# Substitutions in a nanobody against bacterial steroid delta-isomerase

The binder covered a patch of bacterial steroid delta-isomerase where hydrophobic strand residues lay between a partly charged helix and acidic loops.

Target sequence: MPTPTDLAQRQLDAYNSHDLEAFVACYHPEVEIRDFPAGTLRFSGHAAMRERYGPMFAQGTVHAALVGRVEEGAVVMDQEHVTGVGDEPLTAVAIYEVEGELIRRVWFVRPREEPAA

Starting nanobody: QVQLQESGGGLVQAGGSLRLSCAASGRRLSYYDMGWFRQAPGKEREFVAAITNNGGYTKYVDSVKGRFTISRDNSKNTVYLEMNSLKPEDTAVYYCGAVDAFYGLVDLDGNYDYWGQGTQVTVSS

Backbone model:
Amino acid sequence: MPTPTDLAQRQLDAYNSHDLEAFVACYHPEVEIRDFPAGTLRFSGHAAMRERYGPMFAQGTVHAALVGRVEEGAVVMDQEHVTGVGDEPLTAVAIYEVEGELIRRVWFVRPREEPAA
Amino acid sequence: QVQLQESGGGLVQAGGSLRLSCAASGRRLSYYDMGWFRQAPGKEREFVAAITNNGGYTKYVDSVKGRFTISRDNSKNTVYLEMNSLKPEDTAVYYCGAVDAFYGLVDLDGNYDYWGQGTQVTVSS
Repeated sequence: MPTPTDLAQRQLDAYNSHDLEAFVACYHPEVEIRDFPAGTLRFSGHAAMRERYGPMFAQGTVHAALVGRVEEGAVVMDQEHVTGVGDEPLTAVAIYEVEGELIRRVWFVRPREEPAA
Repeated sequence: QVQLQESGGGLVQAGGSLRLSCAASGRRLSYYDMGWFRQAPGKEREFVAAITNNGGYTKYVDSVKGRFTISRDNSKNTVYLEMNSLKPEDTAVYYCGAVDAFYGLVDLDGNYDYWGQGTQVTVSS
């Protein structure tokens, strides 16, 4: 049985391999993706995941570097630096909640917006 | 916070062309995926077109495929909608929207965090 950390790593490896179906398979069919701390639902489910990540993976440029990881019970928090989405690196903390052998919910902590560079 | 301003709308005869612009200030557009939506009187706002932050992928509603082209010039901090072969049913207020590119390309208005004020497009028959 995979640990929550094993699942977080599995989806990270799939993301970095640009393997859409391997990525989606790590997630519950009714997975919820939310921002943090407001909790706003951004999208849910496998169909939405394929629509959003499919074009991104097809470009073949994205890479998420794991900076730090914390696991507590069924929750894993990954600090990430993401390149290849745009011209400049993006940062996030991903908070994964695992149910059984699948990721059921994700909250993304994103930096507050800065003035244009 | 990014601020968006549409321009380029107007009155045009059926079969004509218009080019809409969405100029951004406050933050670089390269952080955002961008979309165009439209709202006719008495109707819900509907998706028209979207483009990824680097311009690598675009998406269109079926009714505009082959007629409309979304593009972006990040050096000018501007997104465009080139509208050709216009029809009376294209008459609407057109809005540009922006969403953090981190979340991936979206075609739902509920996922866009920033909106312009809109520009009117009227196509006479």

Numbering ran sequentially along each chain, without antibody conventions. Every structure and binding outcome here came from computation rather than experiment. A script chose the substitutions, and each design was compared with the parent sequence, meaning the best up to that point.

## 1. Phe102→Met, Tyr114→Trp

In the binder's CDR3, Phe102 rested on target Leu90, Ala92, Phe108 and Arg110, while Tyr114 hydrogen-bonded to target Glu113. Relative to the parent sequence, these substitutions lowered predicted affinity. Methionine kept only Leu90 and Ala92, and tryptophan scarcely reached Glu113. Losing either the flat ring or the hydroxyl could have been responsible.

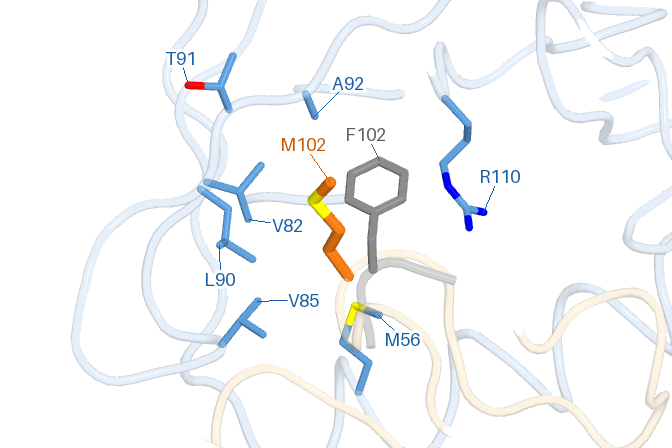
Phe102→Met near target Leu90, Ala92 and Arg110, with the old side chain gray, the new one orange and target residues blue. Throughout, dashed lines are the polar contacts of just the one model drawn; a bond that most other predictions lack is treated as absent in the text.

## 2. Tyr32→Asn, Phe102→Met

Phe102 was again replaced, along with CDR1 Tyr32, a hydrogen-bond partner of target Glu113. The prediction flagged this design as probably far looser than the parent sequence. No reliable pose emerged. Asparagine may have been too short to reach Glu113, compounding any cost of methionine.

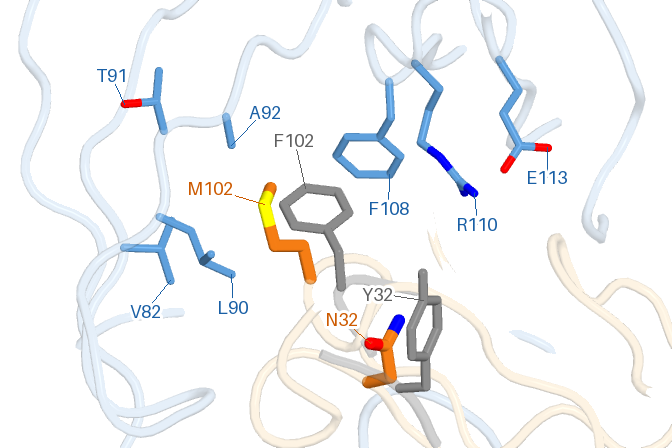
Phe102→Met and Tyr32→Asn near target Leu90, Phe108 and Glu113.

## 3. Gly104→Asn, Leu105→Val

Both CDR3 residues grazed target Arg52, and Gly104 also brushed target Met56. Modelled binding showed a large loss relative to the parent sequence. The binder could not be placed with confidence. Such faint contacts explained little, but the loop may have needed glycine's small size or backbone freedom.

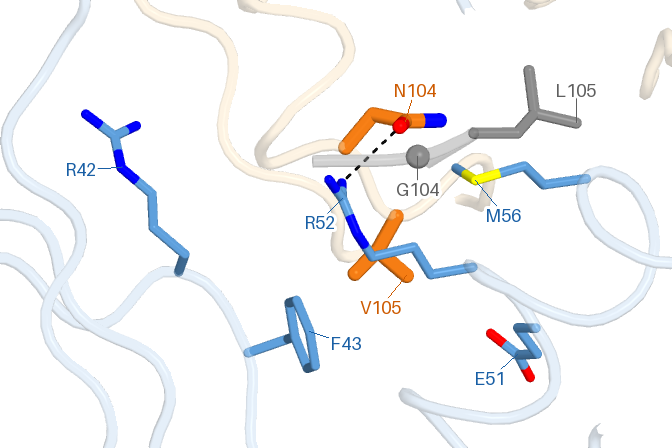
Gly104→Asn and Leu105→Val near target Arg52 and Met56.

## 4. Arg27→Gln, Gly104→Ser, Asn111→Tyr

CDR1 Arg27 formed a salt bridge with target Glu113, Gly104 skirted the target helix, and CDR3 Asn111 hydrogen-bonded to target Arg42 and Arg52. Predicted affinity fell sharply. With no dependable pose, the lost charge could not be separated from possible crowding in CDR3.

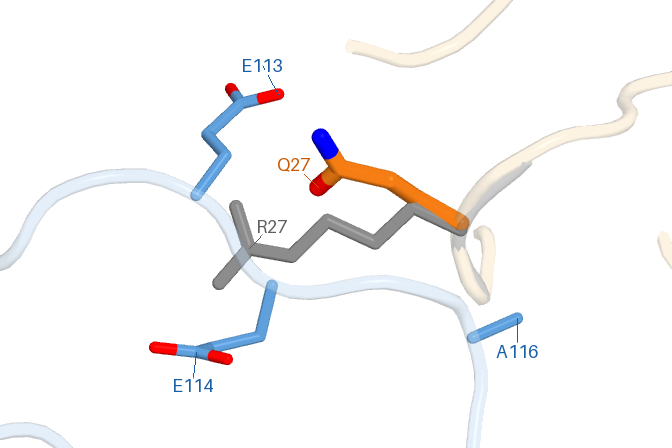
Arg27→Gln, overlaid on the parent's pose, near target Glu113 and Glu114.

## 5. Asn54→Ser, Tyr57→Arg, Asn111→Gln

In CDR2, Asn54 brushed target Gln59 and Val85, and Tyr57 lay against target Pro55, Ala58 and Gln59. Asn111 linked target Arg42 and Arg52. The design was flagged as probably looser. Its pose shifted, neither Arg57 nor Gln111 held a steady contact, and Ser54 just reached target Gly86. Binder Lys59 also lost its salt bridge to target Glu51, suggesting a weakened hold on the helix.

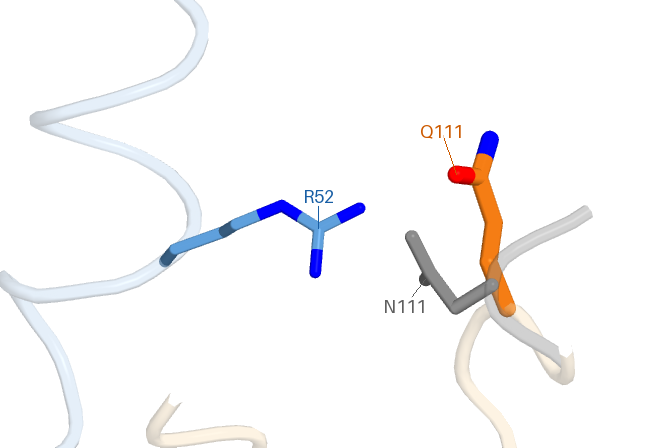
Asn111→Gln near target Arg52, with the parent overlaid on the new pose.

## 6. Arg28→Thr, Tyr31→Ser, Asn111→Gln

In CDR1, Arg28 grazed target Glu88, while Tyr31 hydrogen-bonded to it and leaned on target Leu90. Asn111 was again replaced. Computed binding came out at parity with the parent sequence, which was kept. In a shifted pose, Thr28 and Ser31 touched the target only lightly, and Gln111 retained a backbone hydrogen bond to target Arg42. New salt bridges, from binder Arg27 to target Glu88 and binder Asp113 to target Arg110, may have offset the losses.

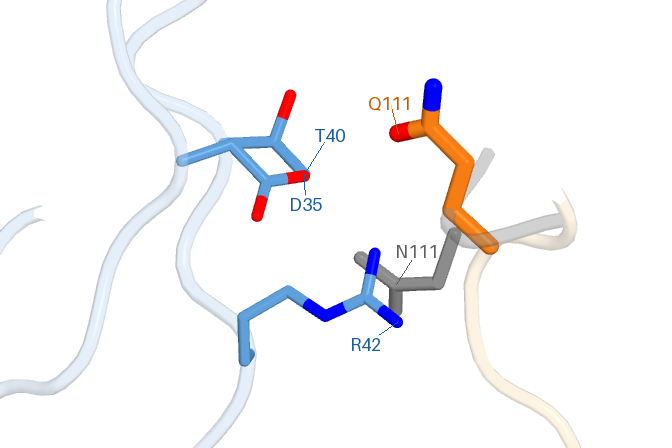
Asn111→Gln near target Asp35 and Arg42, with the parent overlaid on the new pose.

## 7. Asp100→Lys, Leu108→Ile

In CDR3, Asp100 paired with target Arg110, whereas Leu108 had no lasting target contact. Predicted affinity was lowered, and the pose was uncertain. Lysine plausibly turned an attraction to Arg110 into repulsion.

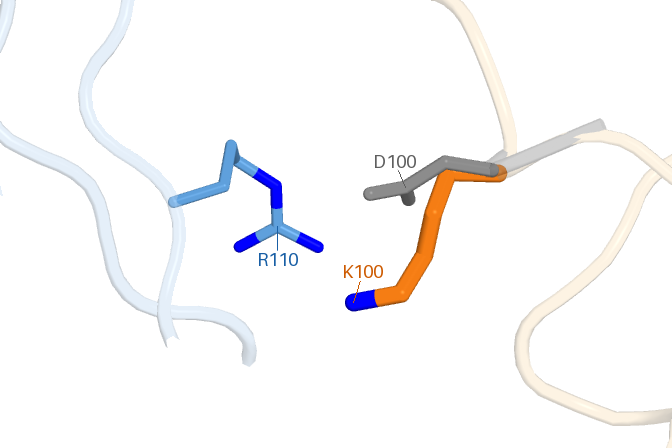
Asp100→Lys, overlaid on the parent's pose, near target Arg110.

## 8. Tyr103→Asn, Leu105→Val, Asn111→Arg

CDR3 Tyr103 lay against target Arg42 and Phe108, Leu105 grazed target Arg52, and Asn111 bonded to both arginines. The model flagged this design as probably much looser and found no convincing pose. Removing an aromatic ring and adding positive charge beside arginines were both possible causes.

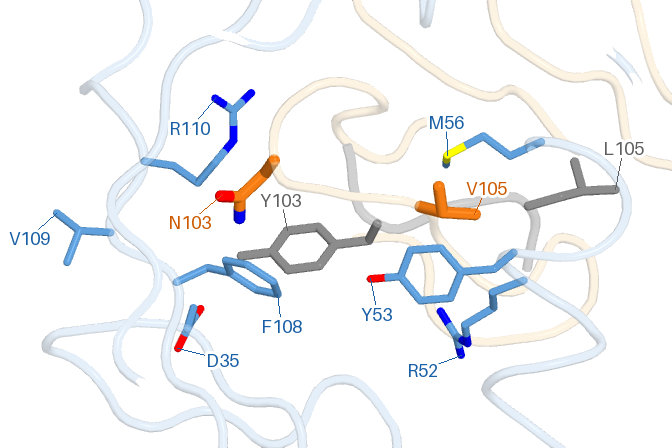
Tyr103→Asn and Leu105→Val, overlaid on the parent's pose, near target Arg52 and Phe108.

## 9. Arg27→Tyr, Ser30→Asn

Arg27 paired with target Glu113, and CDR1 Ser30 skimmed target Gly86 and Asp87. Modelled binding was on a par with the parent sequence, which stayed. Tyr27 settled against target Glu114, Asn30 brushed Asp87, and binder Tyr114 let go of Glu113. These contacts with Glu113 therefore seemed replaceable.

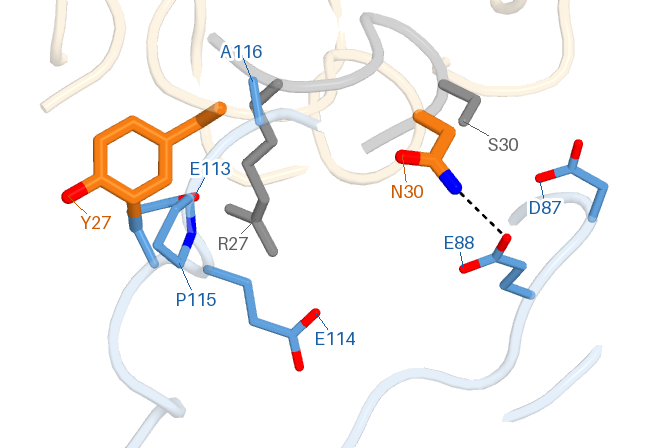
Arg27→Tyr and Ser30→Asn near target Asp87, Glu113 and Glu114.

## 10. Arg28→Tyr, Val106→His

Arg28 lightly touched target Glu88, and CDR3 Val106 sat against target Arg52. Predicted affinity decreased. Tyr28 found no steady partner, and although His106 hydrogen-bonded to Arg52, binder Asn111 lost its backbone bond to target Arg42. Histidine's bulk may have disturbed the loop, or the acidic target loop may have favored arginine.

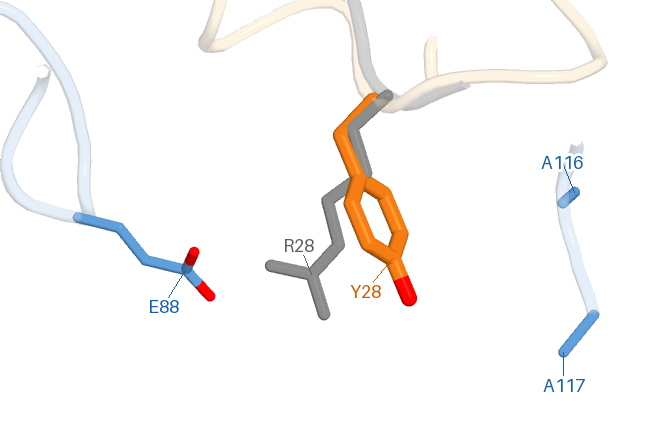
Arg28→Tyr near target Glu88 and Ala116.

## 11. Gly26→Gln, Ser30→Leu, Tyr103→Asp

CDR1 Gly26 skimmed target Pro115 and Ala116, Ser30 skimmed target Gly86 and Asp87, and Tyr103 covered target Arg42 and Phe108. The design was flagged as probably far looser, with no trustworthy pose. Aspartate might have complemented the nearby arginines, but probably could not replace the ring's broad surface.

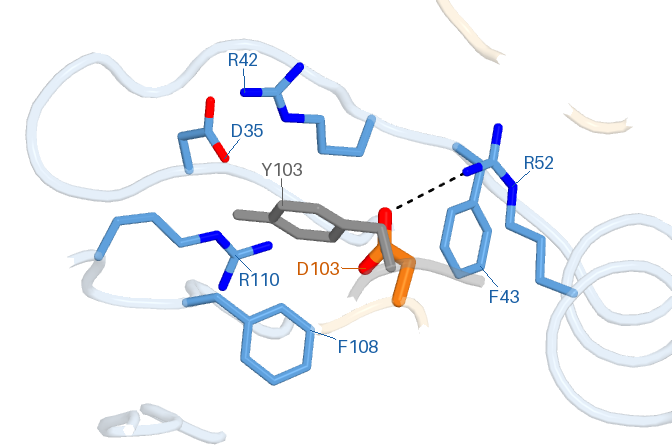
Tyr103→Asp near target Asp35, Arg42 and Phe108.

## 12. Ser30→Phe, Phe102→Leu

Ser30 lay at the edge of the interface, and Phe102 filled the target patch around Leu90, Ala92 and Phe108. Computed binding showed a loss. Phe30 gained contact with target Glu88 and Leu90, but Leu102 rested only on target Arg110. As with methionine, an aliphatic side chain appeared to cover the patch poorly.

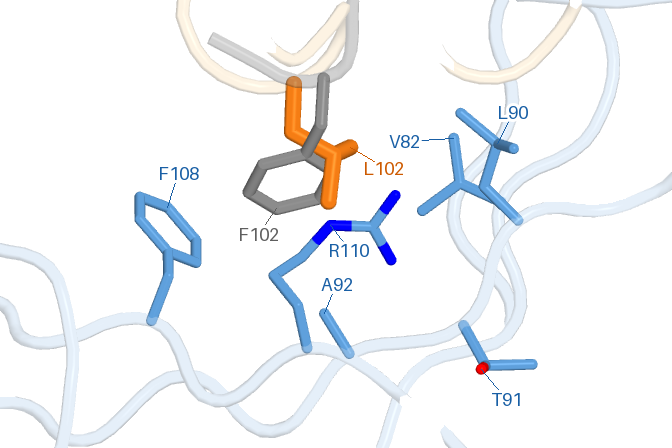
Phe102→Leu near target Leu90, Ala92, Phe108 and Arg110.

## 13. Val106→Thr, Asn111→Gly

Val106 rested on target Arg52, and Asn111 hydrogen-bonded to target Arg42 and Arg52. Predicted affinity rose, and this design became the parent sequence. Threonine, shaped much like valine, kept the Arg52 contact and added a hydrogen bond to target Glu51. Gly111 gave up asparagine's bonds, but the backbone of binder Gly104 now bonded to Arg52. The new hydroxyl, a more flexible loop, or both may have helped.

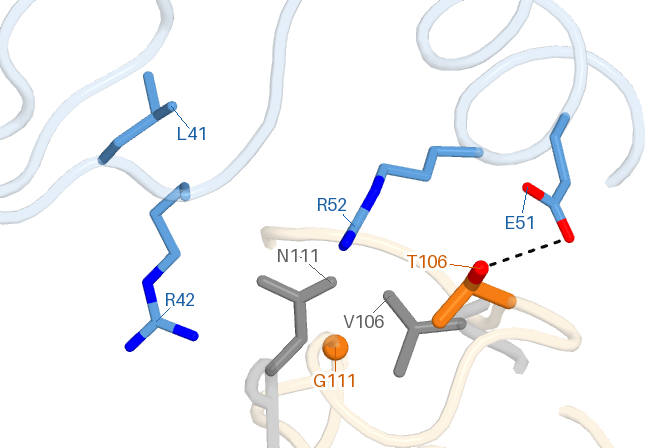
Asn111→Gly and Val106→Thr near target Arg42, Glu51 and Arg52.

## 14. Tyr31→Phe, Thr52→Ile, Leu105→Phe

In the new parent, Tyr31 lay against target Glu88 and Leu90, CDR2 Thr52 grazed target Pro55, and Leu105 rested on that proline. The design was flagged as probably tighter, and all three substitutions were carried forward. Phe31 kept the same partners, and Ile52 reached target Gln59. Phe105 stayed on Pro55 and made a backbone-to-backbone hydrogen bond with target Arg52, while Gly104 lost its bond there. Fuller hydrophobic coverage of the helix was a plausible reason.

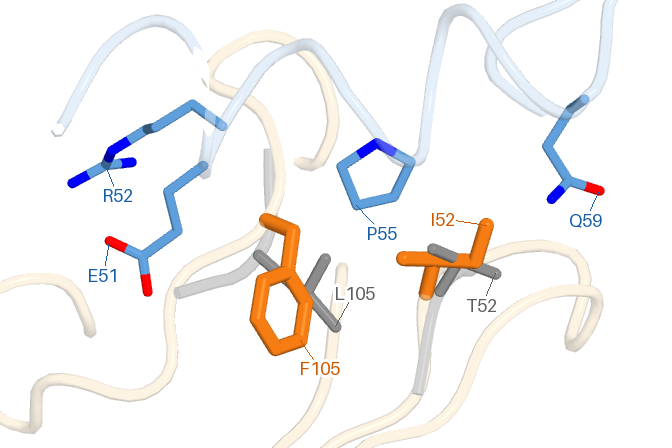
Leu105→Phe and Thr52→Ile near target Arg52, Pro55 and Gln59.

## 15. Gly104→Glu, Asp107→Arg

Gly104 brushed target Arg52 and Met56, while CDR3 Asp107 sat near the like charge of target Glu51. Modelled binding showed a large loss, and the pose was unresolved. The new charges looked complementary, but every design replacing Gly104 had fared badly, hinting at little room for a side chain.

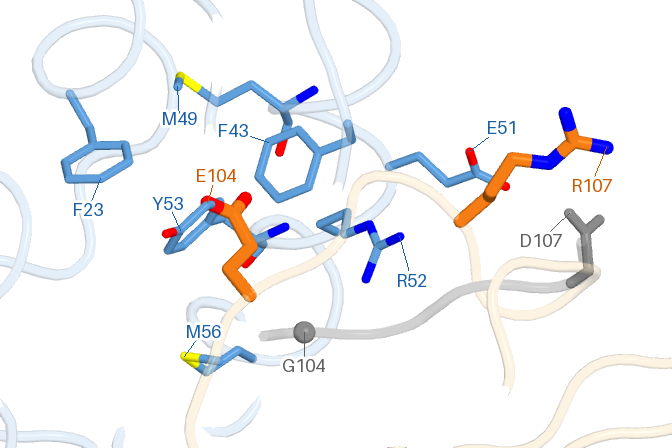
Gly104→Glu and Asp107→Arg, overlaid on the parent's pose, near target Glu51, Arg52 and Met56.

## 16. Phe31→Tyr, Ile52→Thr, Asp100→Leu

Phe31 touched target Glu88 and Leu90, Ile52 touched target Gln59, and Asp100 paired with target Arg110. Predicted affinity dropped. The pose shifted, moving Tyr31 onto target Val85, Gly86 and Asp87 and leaving Thr52 without a steady partner. Leu100 met target Leu90, which apparently did not compensate for the lost salt bridge and Gln59 contact.

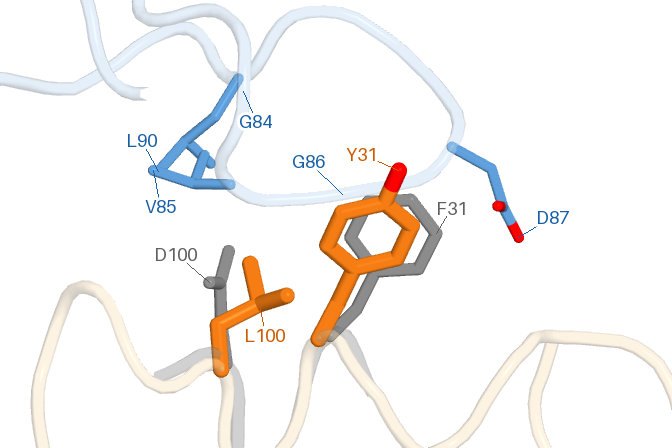
Phe31→Tyr and Asp100→Leu near target Val85, Asp87 and Leu90, with the parent overlaid on the new pose.

## 17. Phe31→Tyr, Asp33→Asn

Phe31 leaned on target Glu88 and Leu90, while CDR1 Asp33 had no consistent target contact. The design was flagged as probably tighter and became the parent sequence. Tyr31 kept the same partners, and Asn33 also stayed clear of the target. Binder Asn54 regained a hydrogen bond to target Gln59, while Tyr103 lost contact with target Phe108. These contacts did not clearly explain the gain.

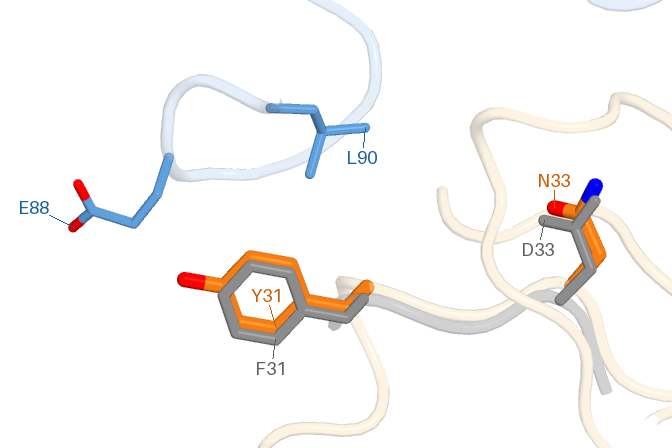
Phe31→Tyr and Asp33→Asn near target Glu88 and Leu90.

## 18. Tyr57→Ile, Tyr103→Ser

Tyr57 rested on target Pro55, while Tyr103 lay against target Arg42 and bonded through its backbone to target Arg52. Computed binding showed a large loss, with no credible pose. Either ring may have mattered, though the result matched the other small replacements for Tyr103.

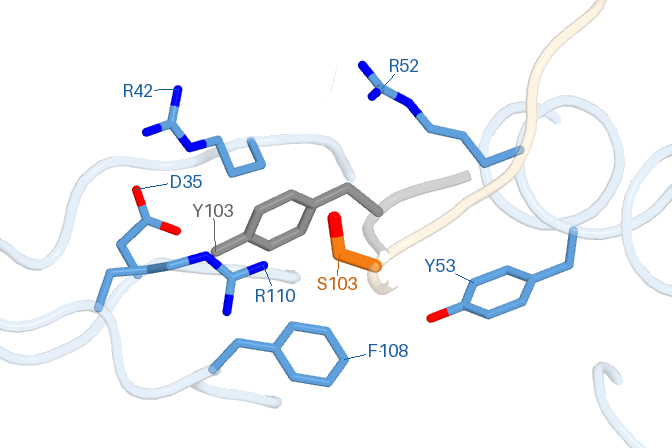
Tyr103→Ser near target Arg42, Arg52 and Phe108.

## What the predictions favored

Design 17 was the best overall, with a confidently modelled interface and far stronger predicted binding than the start. It carried Asp33→Asn, Thr52→Ile, Leu105→Phe, Val106→Thr and Asn111→Gly.

Final nanobody: QVQLQESGGGLVQAGGSLRLSCAASGRRLSYYNMGWFRQAPGKEREFVAAIINNGGYTKYVDSVKGRFTISRDNSKNTVYLEMNSLKPEDTAVYYCGAVDAFYGFTDLDGGYDYWGQGTQVTVSS

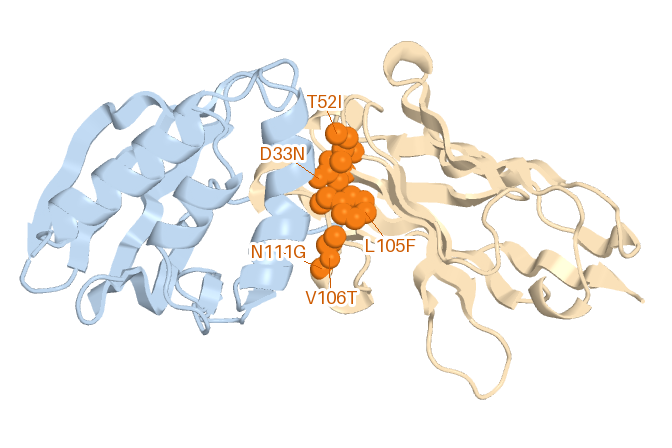
The final complex, with the target pale blue, the binder pale orange and side chains that differ from the start as orange spheres.

Because substitutions always came in groups, each preference remained an inference. The predictions favored aromatic rings at the center: binder Phe102 on target Leu90, Ala92, Phe108 and Arg110, and binder Tyr103 against target Arg42. Along the target helix, they favored hydrophobic surface from binder Ile52, Tyr57 and Phe105, with compact Thr106 beside target Arg52 and glycine at binder positions 104 and 111.

Complementary charges surrounded this center. Binder Asp100 and Asp113 paired with target Arg110 and Arg42, binder Lys59 with target Glu51, and binder Arg27 and Arg28 with the acidic target loops. CDR1 positions 27, 30 and 31 tolerated some variation. The predictions argued against removing the ring at binder position 102 or 103, adding a side chain at 104, or giving up the negative charge at 100.